A phenylalanine on a β-strand stood out in the binding site of the target, a DUF4376 domain-containing protein from Stenotrophomonas. In the starting model, an 88-residue helical minibinder surrounded this residue and hydrogen-bonded to its backbone. All structures and outcomes described here were computed, and none was tested experimentally.

Target sequence: MYQLTEEIDTIKCLQTGAFIPRGHRLWNDYEAWCTAGNEPEPVPPLFAPGSAQFHRFIRGKAWEWMAQCARDRGYDSIESCCSYVGSAVPRYAQDAIAMIAWRDGVNLALETIESTAEENAPDWRKVQAQLPQPDAFGWPAEQAPEIIGG

Starting binder: SYTVEELEKMLEENMEDLLELSEKMRRLSERYDELERELARASGEEAREIRRRMRRVNREEDRYFEQFNRKMEERIELQIMLYDLLSS

Folding the sequences together gives this model.
Amino acid sequence: MYQLTEEIDTIKCLQTGAFIPRGHRLWNDYEAWCTAGNEPEPVPPLFAPGSAQFHRFIRGKAWEWMAQCARDRGYDSIESCCSYVGSAVPRYAQDAIAMIAWRDGVNLALETIESTAEENAPDWRKVQAQLPQPDAFGWPAEQAPEIIGG
Amino acid sequence: SYTVEELEKMLEENMEDLLELSEKMRRLSERYDELERELARASGEEAREIRRRMRRVNREEDRYFEQFNRKMEERIELQIMLYDLLSS
Repeated sequence: MYQLTEEIDTIKCLQTGAFIPRGHRLWNDYEAWCTAGNEPEPVPPLFAPGSAQFHRFIRGKAWEWMAQCARDRGYDSIESCCSYVGSAVPRYAQDAIAMIAWRDGVNLALETIESTAEENAPDWRKVQAQLPQPDAFGWPAEQAPEIIGG
Repeated sequence: SYTVEELEKMLEENMEDLLELSEKMRRLSERYDELERELARASGEEAREIRRRMRRVNREEDRYFEQFNRKMEERIELQIMLYDLLSS
């Protein structure tokens, strides 16, 4: 028996209390269990949905998500990535444009979620599924040189 | 007590640690699967040697698994601390 966590790539085994990351052999047991028709328990809330604490937690998770995407592309931070707007290097300028558009889209979507029905967004997983996804934002091809971050 | 900036940095470092541990376990799980396939085609002393290697891989993976779980518990504590500060 399993329970979702606020970390997308981590599941909790309720029988042992252990956190299992995607890629561990025990993750295969979880997937087989799901294929057999079972569903994990929902994320246990750290804060009541709709509360100010919950909204701040969700904004923190969104920030972490976007920051990791910037780091995966070789930038030190969201701000570092955005600072390349207007760069003479086309890949950097396009990355900056994509990050700004995505960040703006995420922030606007969060404003809407915070002002509407809380039952549709009870945890980070449900919120993230409703947010603009990074692959929709015109990111440059990955074969571009990886000389960024400085 | 910690500041918002300190907790944000601790959470970032914690995430980096979790990702590193997860990658180590992924590689060990792949190695275990490879050894399991080799075992299916082996017999006698060869099979015993493969089983010994599989036990070593399991023990190493279990060590990282324990570390990963401690880091996950720490992450939850840090998240609670940070978002309590942000709510005050």

Helix 2 of the binder crossed that phenylalanine, F19, and continued to the target's F47, Q53, R56 and F57. Both binder helices met the target around P21, H24 and R25. Each trial mutated the parent sequence, meaning the best binder found up to that point.

## Trial 1: Positions 55, 86 and 87

R55→K, L86→K and S87→R together left predicted binding about the same. Position 55 made no steady contact in either form. At the end of helix 2, the other mutations gave up contacts with the target's R56 and Q53, suggesting that these were dispensable. The parent sequence was kept.

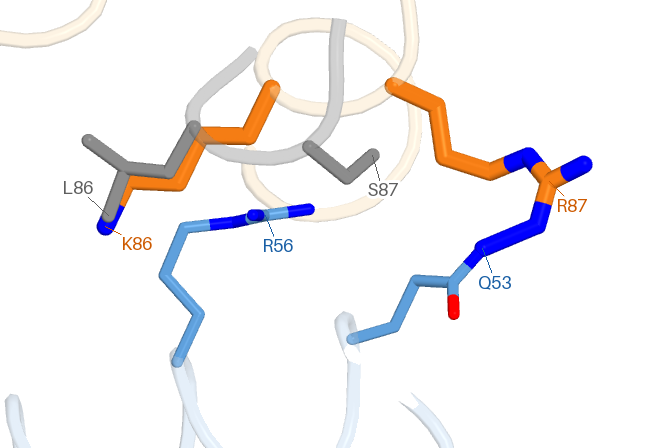
S87→R and L86→K are shown near the target's Q53 and R56, with old side chains gray, new ones orange and target residues blue. Throughout, dashed lines are the polar contacts of just the one model drawn; the text goes by what most predictions agree on, which may be fewer bonds.

## Trial 2: Positions 22, 69 and 76

According to the prediction, S22→L, N69→D and I76→V made the binder far worse at holding the target. N69 had hydrogen-bonded to the backbone of the target's F19, I76 had rested against that residue, and S22 had grazed the target's P21. A negative charge may have been unwelcome beside F19, but no reliable bound structure emerged to test this.

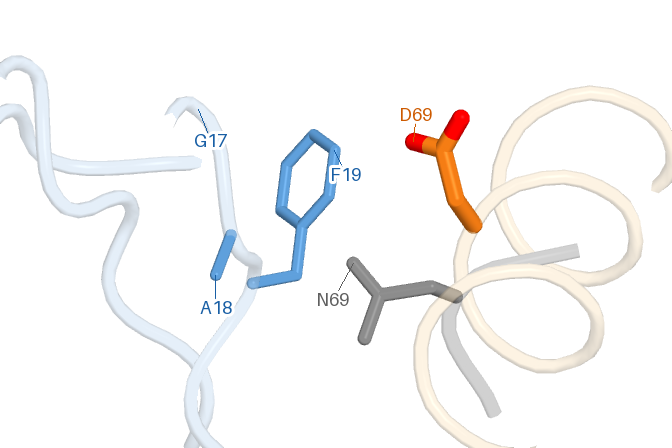
N69→D is shown with the target's G17, A18 and F19.

## Trial 3: Positions 61, 83 and 84

The computed outcome of E61→M, Y83→H and D84→Y was no real change in binding. M61 replaced a salt bridge to the target's R25 with packing against it. H83, still aromatic, stayed on the target's F47 while exchanging F57 for Q53, and Y84 found no steady partner. None was adopted.

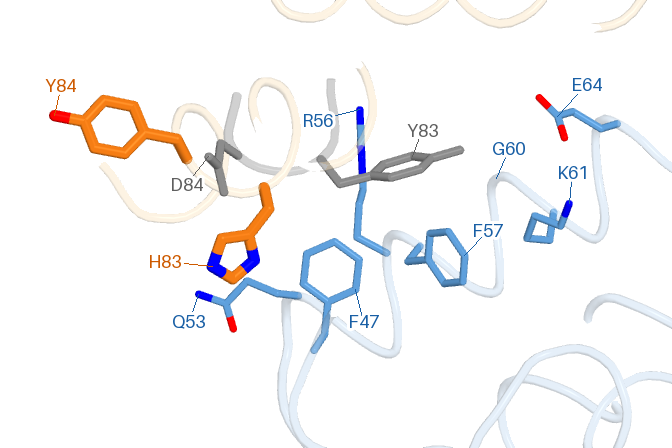
Y83→H and D84→Y are shown near the target's F47, Q53 and F57.

## Trial 4: Positions 68, 73 and 76

The variant with F68→K, E73→F and I76→L was predicted to bind far less strongly, and it could not be placed confidently on the target. F68 had covered the target's T10, F19 and P21, a largely nonpolar patch that plausibly suited lysine poorly. E73 and I76 also bordered the target's F19, so the cause remained uncertain.

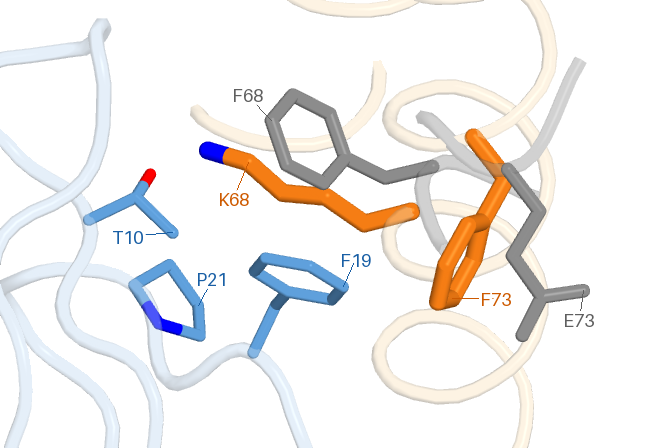
F68→K and E73→F are shown with the target's T10, F19 and P21.

## Trial 5: Positions 11, 26 and 75

For L11→I, R26→Y and R75→F, the model indicated poorer binding. F75 still lay against the target's E7 but could not reproduce the arginine's salt bridges to E7 and E64, a plausible cost. Y26 kept its contact with the target's G23, position 11 remained peripheral, and the binder's S29 and Y32 stopped packing against the target's R25.

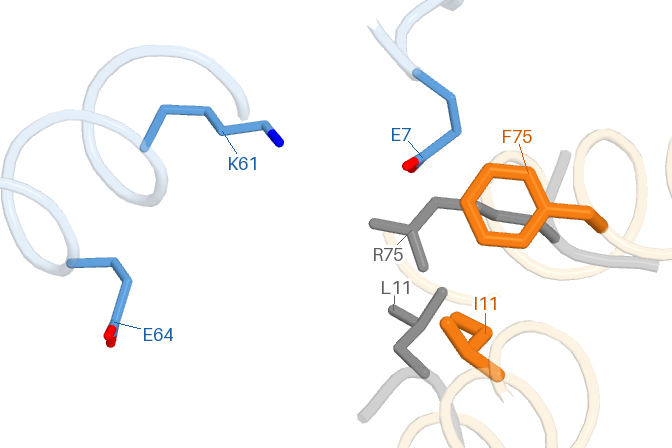
R75→F and L11→I are shown with the target's E7, K61 and E64.

## Trial 6: Positions 33, 61 and 68

In the prediction, D33→F, E61→K and F68→L left the binder much less able to hold the target. The first two removed acids near the target's R25, and the third removed the ring covering its T10, F19 and P21. Without a dependable model of the complex, these effects could not be separated.

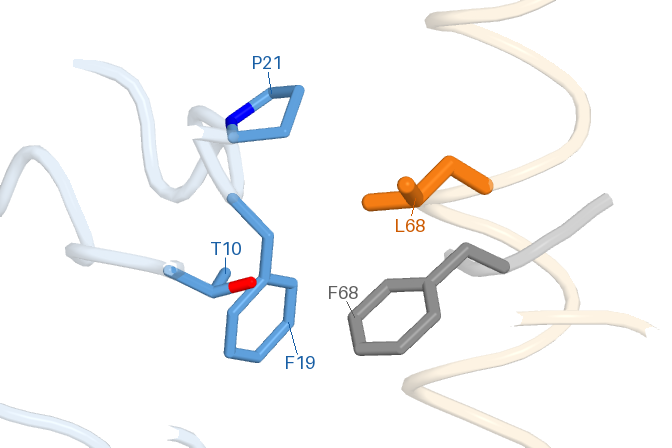
F68→L is shown with the target's T10, F19 and P21.

## Trial 7: Positions 69, 83 and 86

N69→E, Y83→R and L86→E produced a large loss of computed binding. E69 kept the hydrogen bond to the target's F19, so that bond alone was insufficient. R83 reached the backbone of the target's L46 but left F57, and E86 only brushed the target's R56. Charges may have been poor substitutes at these previously neutral positions.

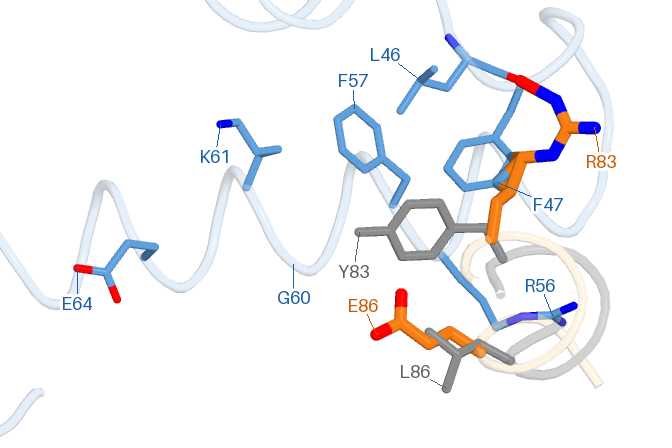
Y83→R and L86→E are shown near the target's L46, F47, R56 and F57.

## Trial 8: Positions 11, 72 and 76

The L11→K, M72→E and I76→M variant was expected to bind much more weakly. M72 had spanned the target's E7, T10 and F19, whereas E72 retained only F19, and neither K11 nor M76 made steady contact. The binder's R75 also lost its salt bridge to the target's E7, perhaps because the new acid repelled E7 or competed for the arginine.

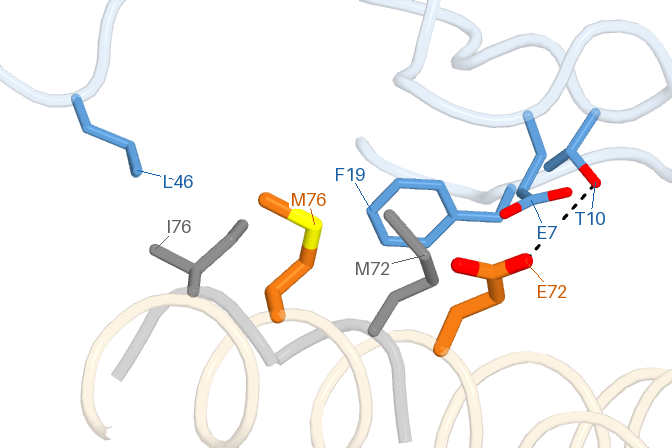
M72→E and I76→M are shown near the target's E7, T10 and F19.

## Trial 9: Positions 15, 84 and 87

For M15→R, D84→N and S87→A, the prediction was improved binding. On helix 1, R15 replaced a faint contact with the target's E7 by a hydrogen bond to Q68, despite the like charge of nearby R71. The small A87 fitted against the target's A52 as well as Q53, and the uncharged N84 lightly touched its F47 and Q53. No single mutation could be credited, and all three entered the parent sequence.

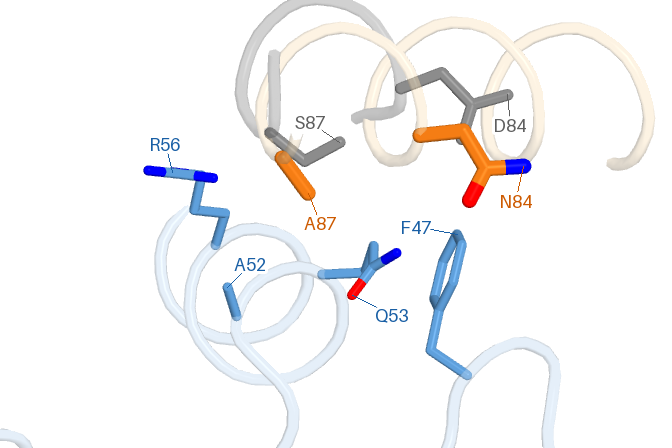
S87→A and D84→N are shown with the target's F47, A52, Q53 and R56.

## Trial 10: Positions 80, 83 and 87

According to the model, I80→E, Y83→R and A87→R greatly weakened the binder's hold. E80 lost the isoleucine's packing on the target's L46, R83 again abandoned the target's F57, and R87 lost contact with its A52. Arginine at 87 had been tolerated in trial 1, which pointed toward charges at 80 or 83 as the likelier problem.

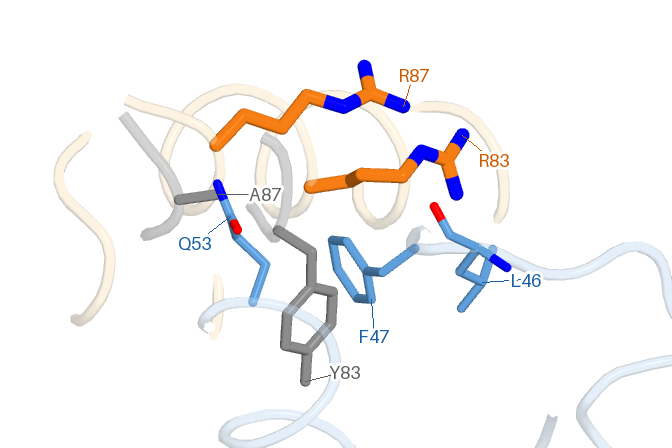
Y83→R and A87→R are shown with the target's L46, F47 and Q53, with the old binder laid onto the new pose.

## Trial 11: Positions 61, 69 and 83

The predicted outcome of E61→D, N69→D and Y83→F was a loss of binding. D61 preserved the salt bridge to the target's R25. D69 kept its hydrogen bond to the target's F19 but no longer packed there, while F83 shifted from the target's R56 and F57 toward L46 and Q53. Either change might have loosened the interface.

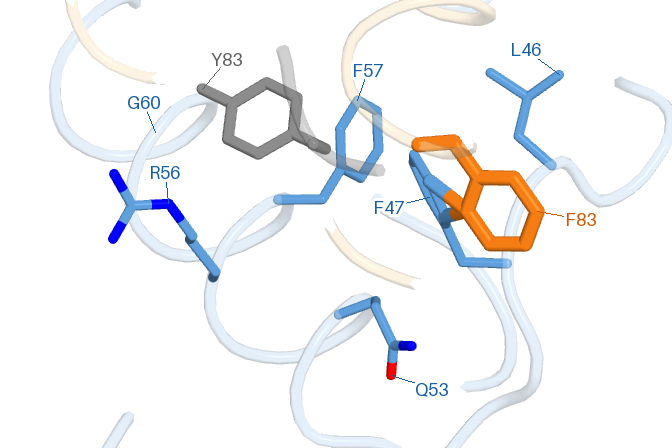
Y83→F is shown near the target's L46, F47, Q53 and F57.

## Trial 12: Positions 22, 65 and 69

The variant with S22→A, F65→L and N69→S probably bound more strongly, by the model's estimate. A22 settled against the target's P21, and the small, neutral S69 kept both the hydrogen bond and the packing at the target's F19. L65 retained only the target's H24, giving up A18, F19, I20 and L26. Smaller side chains may have eased the fit, although the contacts did not clearly explain the gain. All three were carried forward.

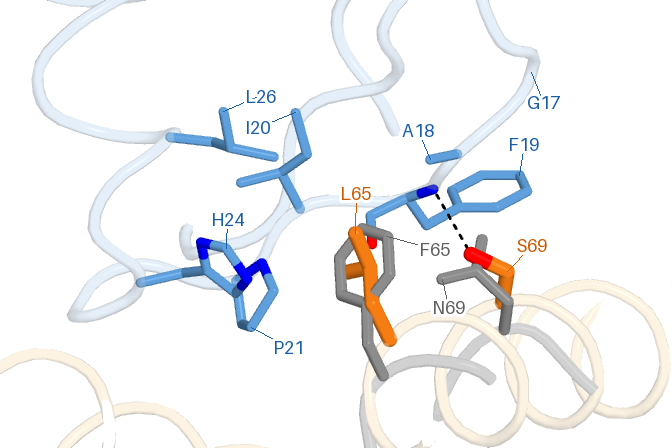
F65→L and N69→S are shown near the target's A18, F19, I20 and H24.

## Trial 13: Positions 15, 86 and 87

R15→W, L86→W and A87→L gave poorer computed binding. W15 traded the hydrogen bond to the target's Q68 for packing on E7. Both W86 and L87 bonded through their backbones to the target's R56, but the binder's M72 and R75 stopped packing on the target's E7. The added bulk may have disturbed the seating of helix 2.

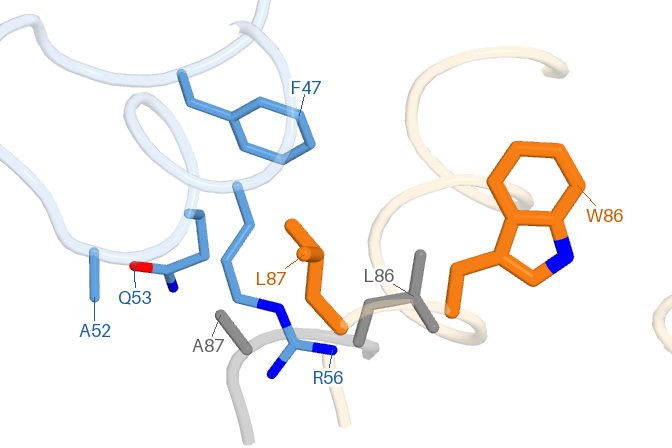
A87→L and L86→W are shown with the target's F47, A52, Q53 and R56.

## Trial 14: Positions 25, 80 and 87

By the prediction, M25→F, I80→M and A87→V made the binder far worse at holding the target. F25 and M80 kept their predecessors' partners, the target's P21 and H24, and L46, respectively. V87 moved from the target's A52 and Q53 to R56. The binder's A22 and R26 lost their packing on the target's P21 and G23, hinting that the rigid ring at 25 crowded its neighbors.

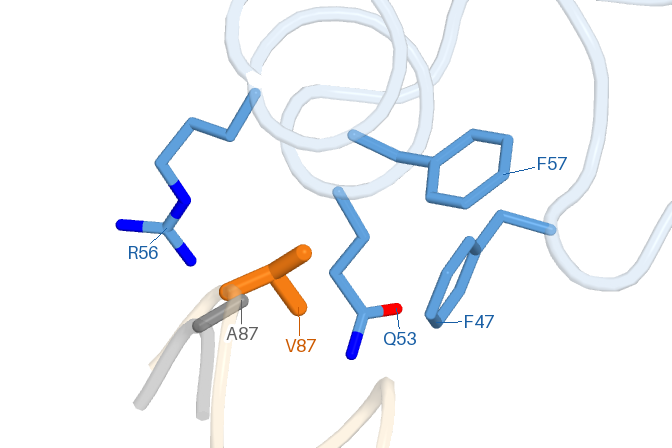
A87→V is shown near the target's Q53 and R56, with the old binder laid onto the new pose.

## Trial 15: Positions 19, 61 and 86

L19→E, E61→R and L86→M brought no real change in modelled binding. Position 19 remained peripheral, and M86 stayed on the target's R56. R61 packed against the target's H24 and R25 despite the charge reversal, possibly offset by new salt bridges from the binder's D33 and E36 to R25. The parent sequence was retained.

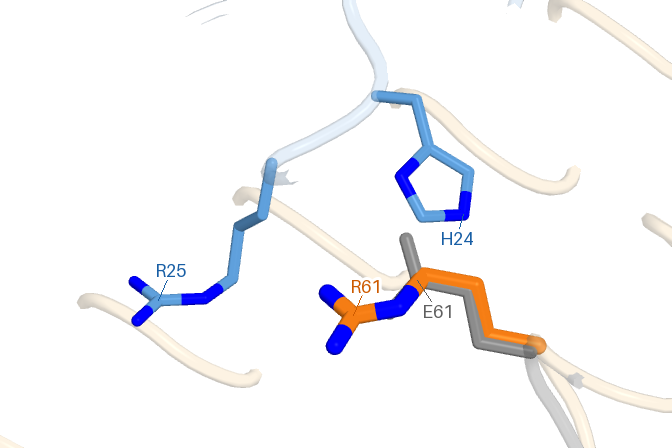
E61→R is shown with the target's H24 and R25.

## Trial 16: Positions 33, 61 and 72

The D33→E, E61→K and M72→A variant was predicted to bind less strongly. A72 kept the target's F19 but apparently was too short to reach E7 and T10. K61 lost its packing on the target's H24 and sat near the positive R25, this time with no compensating salt bridge, and E33 made no steady contact.

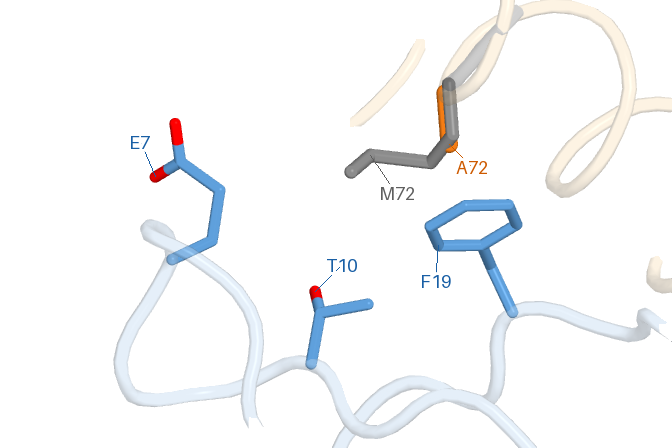
M72→A is shown with the target's E7, T10 and F19.

## Trial 17: Positions 25, 29 and 68

For M25→N, S29→N and F68→S, the computed result was poorer binding. N25 lost the target's P21, N29 lost the serine's hydrogen bond to the backbone of the target's R25, and S68 merely grazed the patch that phenylalanine had covered. The polar replacements at 25 and 68 probably left the target's P21 poorly buried.

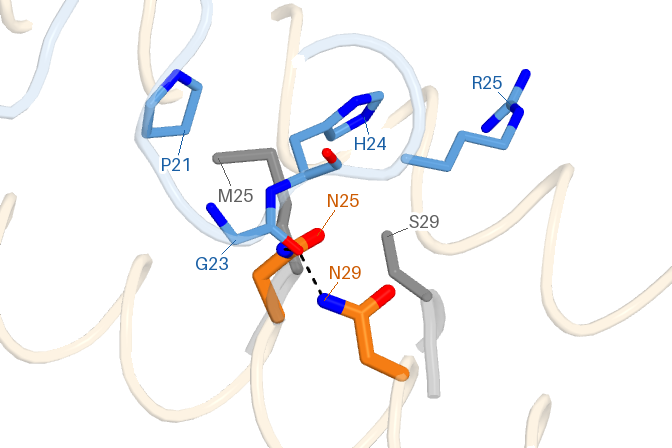
S29→N and M25→N are shown with the target's P21, G23, H24 and R25.

## Trial 18: Positions 58, 61 and 84

According to the prediction, N58→W, E61→L and N84→S made the binder no better or worse at holding the target. W58 exchanged a hydrogen bond to the target's R25 for packing on R25 and L26. L61 stayed on the target's H24, and S84 lost a hydrogen bond to its Q53. The binder's D33 and E36 again paired with the target's R25, perhaps compensating. These mutations were not kept.

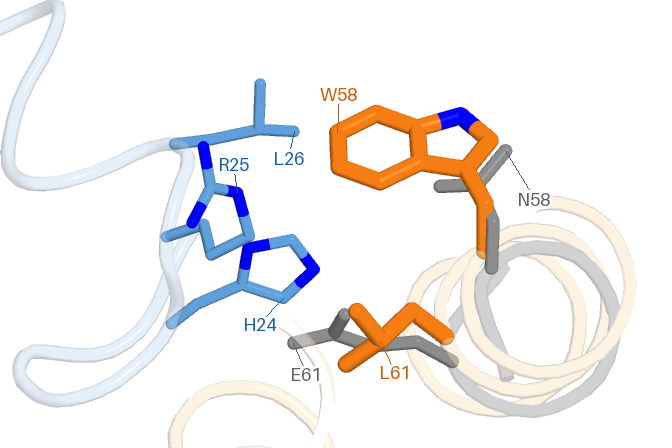
N58→W and E61→L are shown with the target's H24, R25 and L26.

## What the predictions favored

The best design came from trial 12 and carried M15→R, S22→A, F65→L, N69→S, D84→N and S87→A. It was predicted to bind far better than the starting binder, with a confidently modelled interface.

Final binder: SYTVEELEKMLEENREDLLELAEKMRRLSERYDELERELARASGEEAREIRRRMRRVNREEDRYLEQFSRKMEERIELQIMLYNLLAS

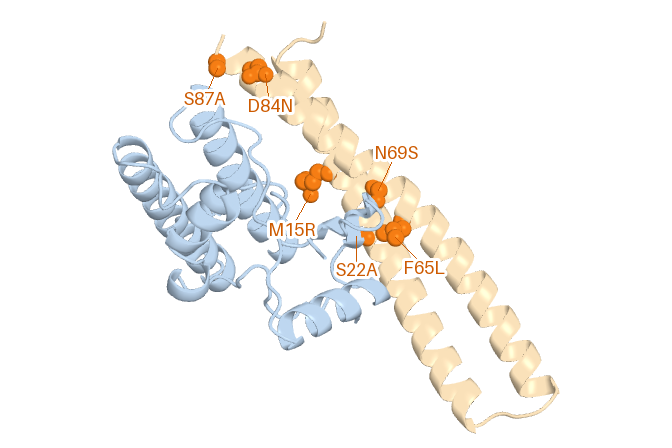
The final complex is shown with the target pale blue, the binder pale orange and the side chains that differ from the start as orange spheres.

Because mutations were made in groups, preferences at single positions remained inferences. The predictions favored nonpolar cover for the target's T10, F19 and P21, supplied by the binder's F68, M72 and M25, with I76 left unchanged. They favored small, neutral side chains at binder positions 22, 29 and 69, the latter two hydrogen-bonding to the target's backbone. Arginine suited position 75, facing the target's E7 and E64, and position 15, facing its Q68. At the end of helix 2, the favored arrangement placed I80 on the target's L46, Y83 on its F47 and F57, and A87 against its A52.

Binder position 61 was more permissive, accepting methionine, leucine or arginine in variants that preserved packing on the target's H24. The predictions argued against replacing the binder's F68 or M72, and against acids at 69, lysine at 61, arginine at 83 and branched hydrophobic side chains at 87.